Substitutions in a nanobody against the NscA carrier domain

The starting design was a 124-residue nanobody modelled with all three CDR loops against the carrier domain of the non-reducing polyketide synthase NscA from Arthroderma otae. Every structure and every change in binding was predicted, not measured.

Target sequence: DPMDNMVSQCLRLMARETGLEVEALTGDASFVQLGVDSLMSLVLSEKFRAELGVEIKSSLFLECPTIGEMTAWIEEYC

Starting design: QVQLVESGGGLVQAGGSLRLSCAASRRTSIIIDMAWFRQAPGKEREFVAKILLIGDTTTYGDSVKGRFTISRDKGKNTVYLQMDSLKPEDTAVYYCAAGRFYSHSVNEESFKYWGQGTQVTVSS

Predicted structure:
């Protein structure tokens, strides 16, 4: 699916791992409020690599506190 | 770069229908949300409809709810706006827009990429 892009796949994976609906992953939603703590950050980073082939370090969730900042980072560096 | 190209605009009589298309470039690796906006002469640009690509959740402006349908073809880089029961008040330039994140708000600022617009004219 041409519109099933890398960010879409990352967000679906995040929804799966956090137990949240994809509609809760809004651009201004903070990772802290979504329940993405240090352990979850490591889990997500590993699964992004293993399942999606996407290299996003767990430290990104600290440097980009919100979904919108993460997607902006992905656009610039991926 | 994401590039958006609208098509399907034209002249139609009141009560008629049109289908707009928005083709997105193959560089859509970061697009999550796609929308239609419109701007009539002398008016502010107004939200028409949007679709969340990862869940197919749709949102409509009050003035078009029940008459317009936004959809996408999962096999193509294309989003559609089916416009039925058209009124002269729907006359505007229609813009396709795309954003990198989902928002419950329908503000223009949520959408980074914009097409050139396609004219829709509804005659009485």
């Amino acid at each position: 699916d041409p519109m099933d892009n890398m960010v879409s796949q990352c967000l679906r994976l995040m929804a799966r791992e956090t137990g949240l609906e994809v509609e809760a992953l809004t651009g201004d939603a903070s990772f802290v409020q979504l329940g993405v703590d240090s352990l979850m950050s490591l889990v997500l980073s590993e699964k992004f690599r293993a399942e999606l082939g996407v290299e996003i370090k767990s430290s990104l969730f600290l440097e980009c506190p919100t979904i919108g900042e993460m997607t902006a980072w992905i656009e610039e560096y991926c | 770069q994401v590039q958006l190209v609208e098509s399907g605009g034209g002249l139609v009589q009141a009560g008629g229908s049109l289908r707009l298309s928005c083709a997105a470039s193959r560089r859509t690796s970061i697009i999550i949300d796609m929308a239609w906006f419109r701007q009539a002469p002398g008016k502010e640009r107004e939200f028409v409809a949007k679709i969340l690509l990862i869940g197919d959740t749709t949102t409509y402006g009050d003035s078009v709810k029940g008459r317009f349908t936004i959809s996408r073809d999962k096999g193509k880089n294309t989003v559609y706006l089916q416009m039925d029961s058209l009124k002269p008040e729907d006359t505007a330039v229609y813009y396709c827009a795309a954003g990198r994140f989902y928002s419950h708000s329908v503000n223009e600022e949520s959408f980074k990429y914009w097409g050139q617009g396609t004219q829709v004219t509804v005659s009485s």

Numbering is sequential along each chain. CDR1 lay along the target's N-terminal loop and first helix, CDR2 reached target V22 and E23, and CDR3 stretched from target T26 to E75. This design was the first running best.

With Y to R at position 102, the binder was predicted to rank far below the running best. In CDR3, Y102 had rested against target E23 and T26, bonding backbone to backbone with G27. The mutant could not be placed reliably, suggesting that a charge complementary to E23 did not make up for the ring.

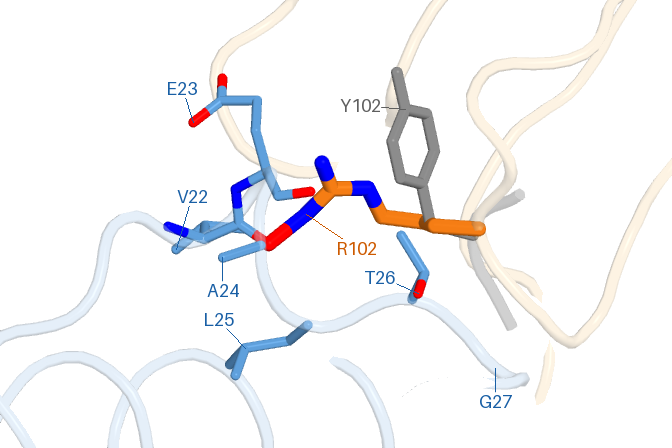
Y to R at position 102 near target E23, T26 and G27, with the old side chain gray, the new one orange and target residues blue. Throughout, dashed lines are the polar contacts of just the one model drawn; the text counts only contacts that most of the models share.

Predicted binding was severely impaired by I to R at position 31. This CDR1 residue had hydrogen-bonded to target N5 through its backbone, which arginine also offers, so the contacts left the loss unexplained.

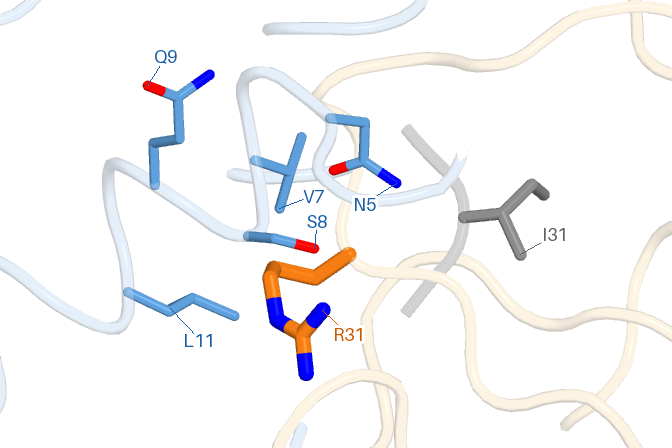
I to R at position 31, overlaid on the earlier pose, near target N5 and S8.

A mutant combining I to R at position 30, I to W at 32, G to R at 55 and F to L at 101 was predicted to bind much less strongly. The isoleucines had covered target V7, L11 and I74. Larger residues may have crowded that nonpolar patch, although no substitution was isolated.

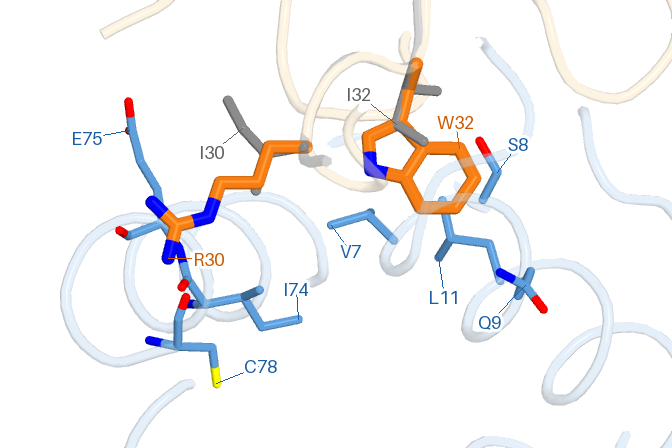
I to R at position 30 and I to W at 32, overlaid on the earlier pose, near target V7, L11 and I74.

With I to S at position 32 and M to F at 34, the binder fell far down the computed ranking. Serine would cover less of target V7 and L11, and a rigid ring might fit target M3 less readily than flexible methionine. Either could have been responsible.

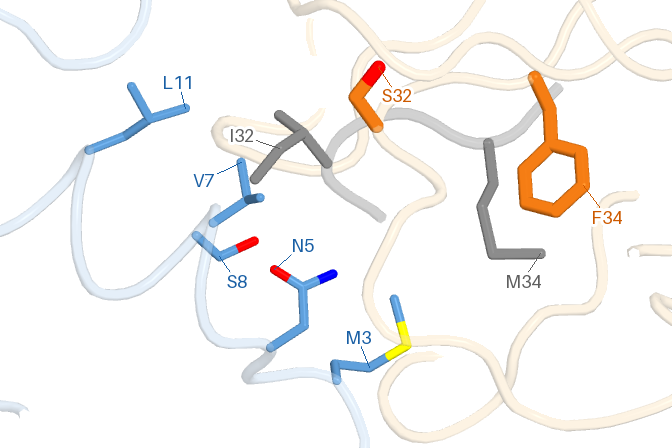
I to S at position 32 and M to F at 34, near target M3, V7 and L11.

Modelled binding was greatly impaired by T to V at position 28, I to W at 31, I to F at 32 and I to V at 54. Binder I32 and I54 had both leaned on target S8 and L11. Reshaping this pair may have spoiled the fit, but no dependable complex emerged to show it.

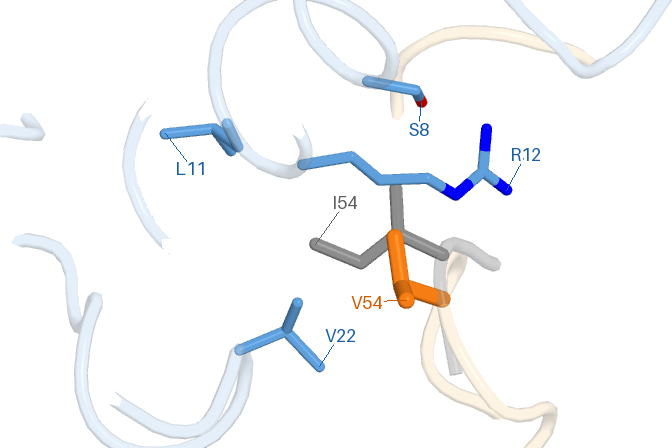
I to V at position 54, overlaid on the earlier pose, near target S8, L11, R12 and V22.

The mutant with H to L at position 104 seemed, in prediction, to bind far more weakly. In CDR3, H104 had touched target T26, whose small polar side chain may suit histidine better than a purely aliphatic neighbour.

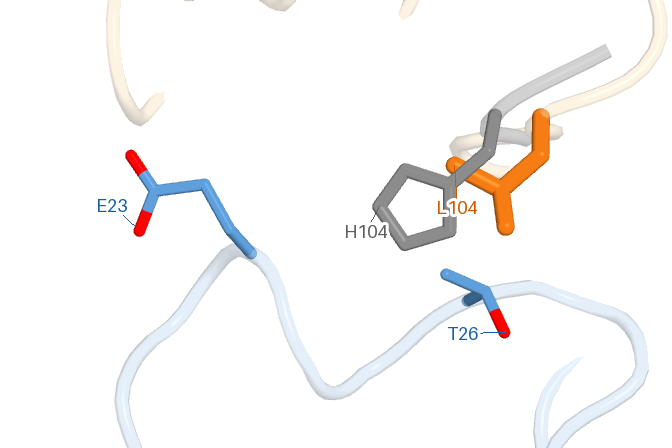
H to L at position 104, near target E23 and T26.

With I to M at position 31 and I to A at 32, the binder was expected to rank far below the running best. Alanine could hardly span target V7, S8 and L11 as isoleucine had, though the methionine may also have contributed.

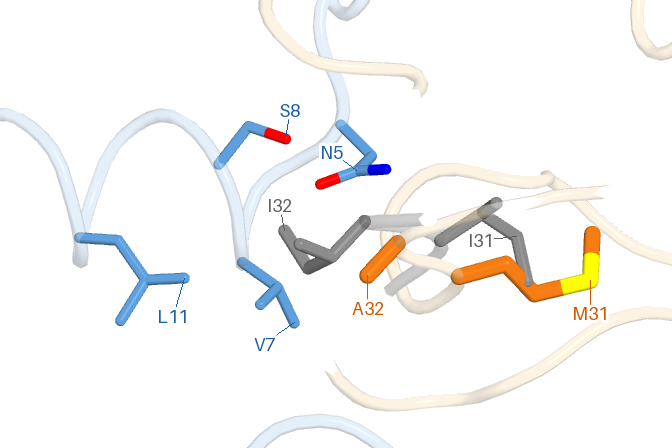
I to M at position 31 and I to A at 32, near target N5, V7, S8 and L11.

Computed binding was impaired by Y to G at position 113. This CDR3 tyrosine had hydrogen-bonded to target E75. Glycine removed the side chain and may have loosened the loop, and the mutant's placement was uncertain.

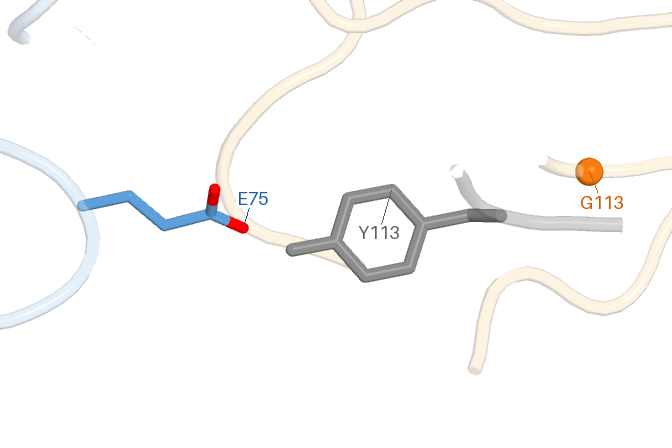
Y to G at position 113, near target E75.

A mutant carrying T to S at position 28, I to S at both 30 and 54, and F to L at 101 was predicted to bind much less strongly. The serines probably uncovered nonpolar surface around target V7, I74, L11 and V22, but their effect was inseparable from that of the leucine.

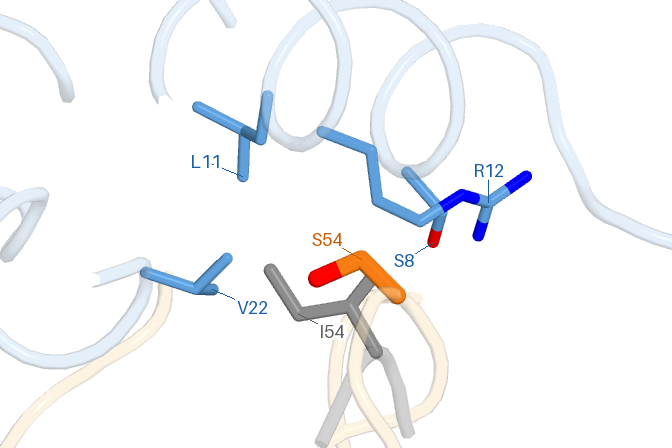
I to S at position 54, near target S8, L11, R12 and V22.

With R to L at position 100, the binder was predicted to rank above the running best, and replaced it. In CDR3, leucine kept the backbone hydrogen bond to target T71 and still lay against T71 and E75. The salt bridge to E75 and the contact with target A72 disappeared, as did the bond from binder T28 to target N5. These losses did not explain the gain, although a compact nonpolar side chain may settle on this helix at less cost in flexibility than arginine.

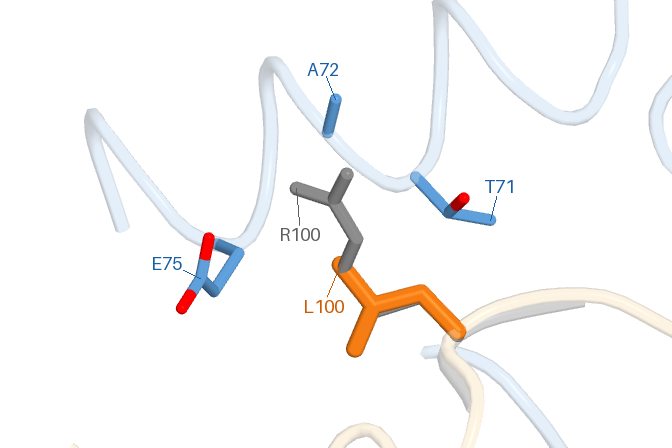
R to L at position 100, near target T71, A72 and E75.

On this new background, predicted binding was impaired by H to L at position 104. Leucine still met target T26, while binder T57 lost contact with target E23. Both tests of this substitution suggested that merely reaching T26 was not enough.

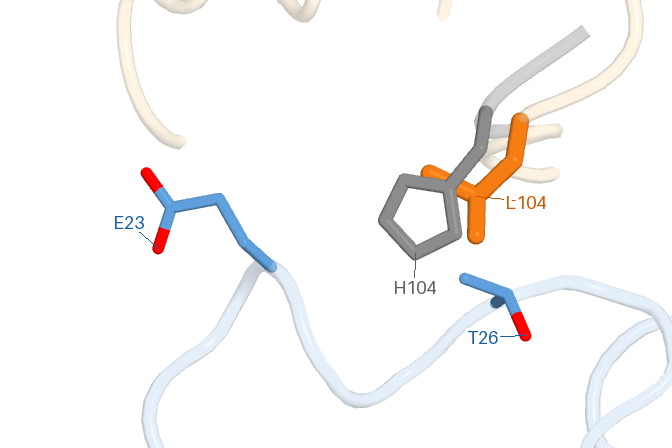
H to L at position 104, beside target E23 and T26.

A mutant with T to Q at position 28, I to R at 30, L to Y at 52 and I to L at 54 was computed to bind more strongly, and was carried forward. Binder Y52 kept the contact with target E23, extended onto V22 and hydrogen-bonded to its backbone, which leucine's side chain cannot do. Binder R30 stayed against target V7 and E75 and bonded to the backbone of C78. Position 28 made no steady contact before or after, and L54 kept its packing but lacked the backbone bond to target R12. Binder I32, T57 and K112 lost their links to target L11, E23 and E75, respectively. The new bonds may have outweighed these losses, but only the combination could be credited.

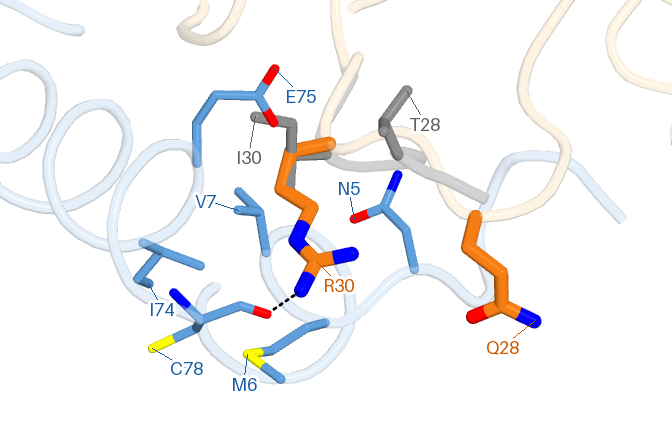
I to R at position 30 and T to Q at 28, near target N5, V7, E75 and C78.

With R to I at position 30 and G to N at 55, the binder rose in the predicted ranking and became the running best. Where glycine had only grazed the target, N55 rested on target V22 and hydrogen-bonded to E23, a natural partner for an amide. Restored I30 gave up the bond to target C78, while binder I32, L54 and K112 regained their links to target L11, R12 and E75. Either substitution could have supplied the benefit.

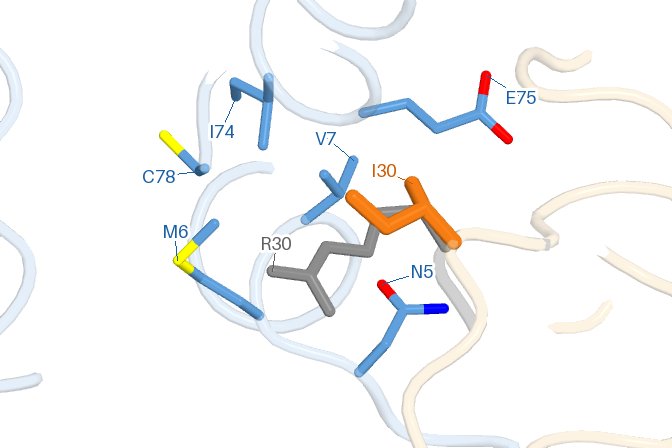
R to I at position 30, near target V7, I74, E75 and C78.

Modelled binding was impaired by Y to N at position 102. Asparagine kept the contacts with target T26 and G27 but traded packing against E23 for a bond to its backbone. Binder K112 gained packing against target E75, whereas binder M34 left target M3, and framework R72 and K74 left target D1. As the arginine mutant had suggested, the ring may have helped seat the whole binder.

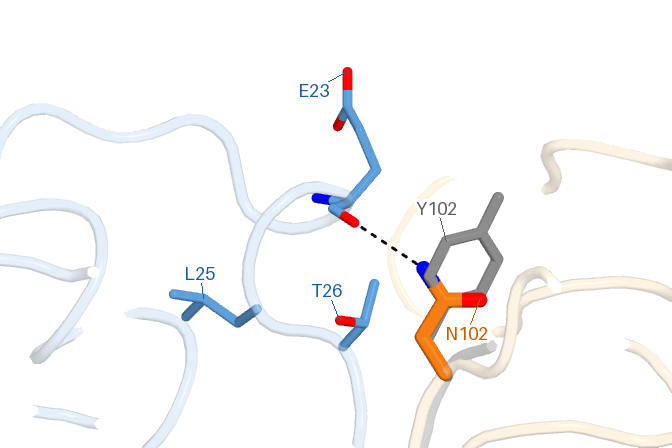
Y to N at position 102, near target E23, L25 and T26.

The mutant with F to L at position 101 was predicted to bind far less strongly and found no convincing position on the target. The phenylalanine had lain over target G27 and G68. Glycines leave the backbone exposed, and a flat ring probably covered it better than branched leucine could.

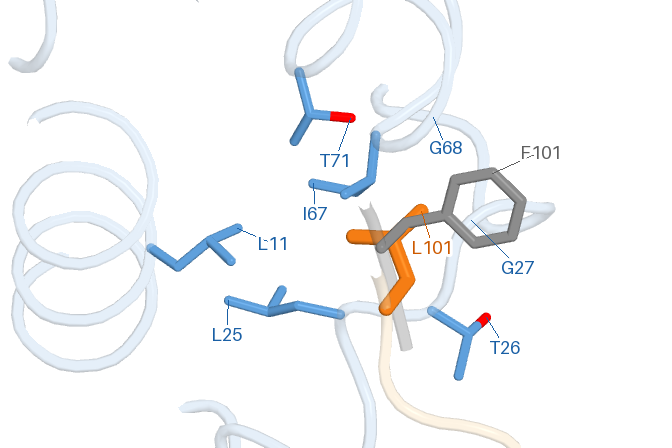
F to L at position 101, near target G27, G68 and T71.

With I to N at position 31, Y to K at 52, L to A at 53 and L to I at 54, the binder was expected to rank far lower. The substitutions removed the tyrosine bonded to target V22 and shortened the side chain against target M3. Both were plausible costs, though neither was tested alone.

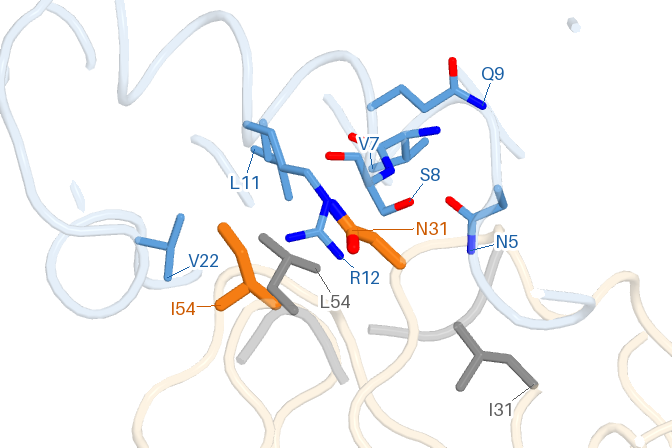
L to I at position 54 and I to N at 31, overlaid on the earlier pose, near target N5, L11 and V22.

Predicted binding was severely impaired by I to W at position 32, L to F at 53, F to I at 101 and Y to V at 113. Bulk was added near target L11 and M3, while rings facing target G68 and E75 were removed. Without a reliable complex, these effects could not be separated.

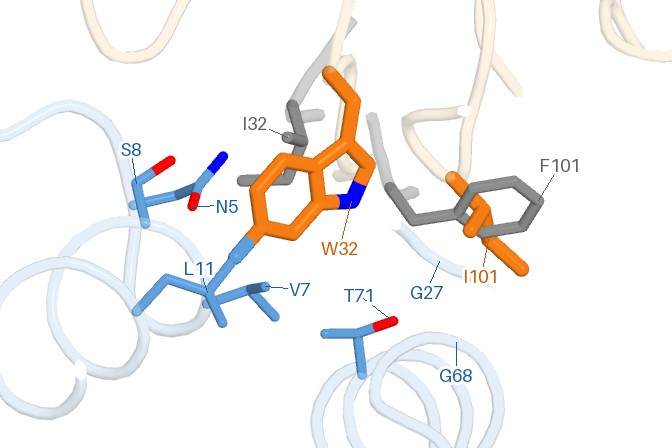
I to W at position 32 and F to I at 101, near target V7, L11, G27 and G68.

The mutant with L to F at position 54 was computed to bind much more weakly. Leucine had sat among target S8, L11, R12 and V22. This hollow had also accepted isoleucine, so the ring was probably too large or rigid.

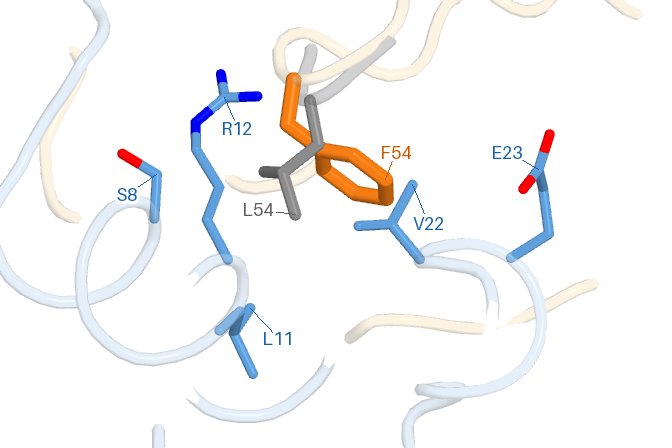
L to F at position 54, overlaid on the earlier pose, near target S8, L11, R12 and V22.

With S to A at position 29, the binder was predicted to rank above the running best, and the substitution was kept. The backbone bond to target N5 persisted, and framework K74 lost contact with target D1. The serine hydroxyl thus appeared dispensable, but the contacts did not explain the improvement.

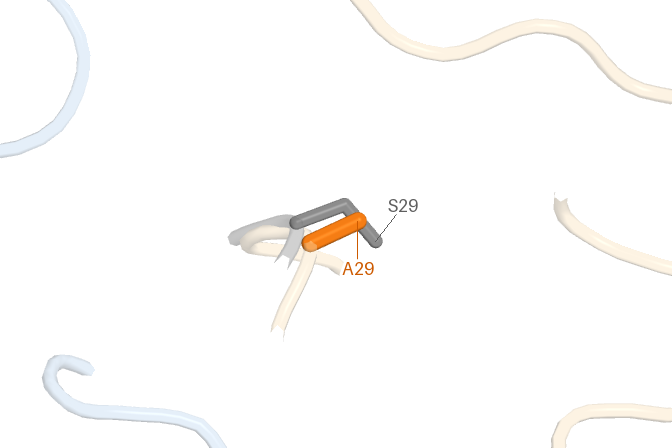
S to A at position 29, with no target residue close enough to be drawn.

This mutant was the best design overall, predicted to rank far above the start. It carried Q28, A29, Y52, L54, N55 and L100, and its interface was modelled with confidence.

Final design: QVQLVESGGGLVQAGGSLRLSCAASRRQAIIIDMAWFRQAPGKEREFVAKIYLLNDTTTYGDSVKGRFTISRDKGKNTVYLQMDSLKPEDTAVYYCAAGLFYSHSVNEESFKYWGQGTQVTVSS

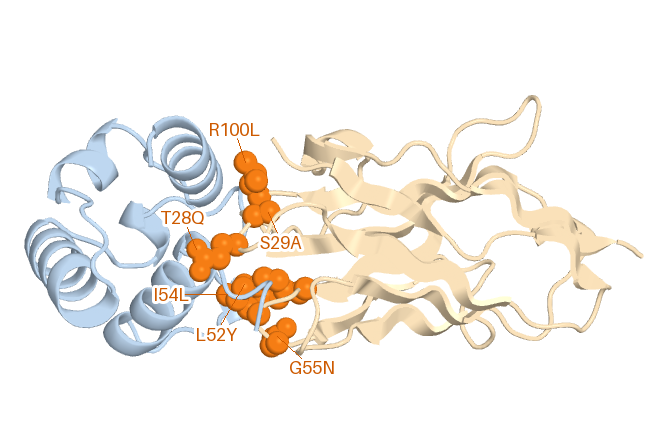
The final complex, with the target pale blue, the binder pale orange and side chains differing from the start as orange spheres.

The predictions favored a binder with medium-sized aliphatic residues at positions 30, 32 and 54, covering target V7, L11, V22 and I74, and a CDR1 backbone bonded to target N5, with alanine at 29. In CDR2, they favored combinations containing Y52 and N55, which both packed and hydrogen-bonded at target V22 and E23. In CDR3, they favored leucine at 100, rings at 101 and 102 over the target's G27 loop, histidine at 104, and K112 and Y113 facing target E75. They disfavored replacing those rings, arginine at 31, phenylalanine at 54, and every tested combination that shrank or enlarged binder I32.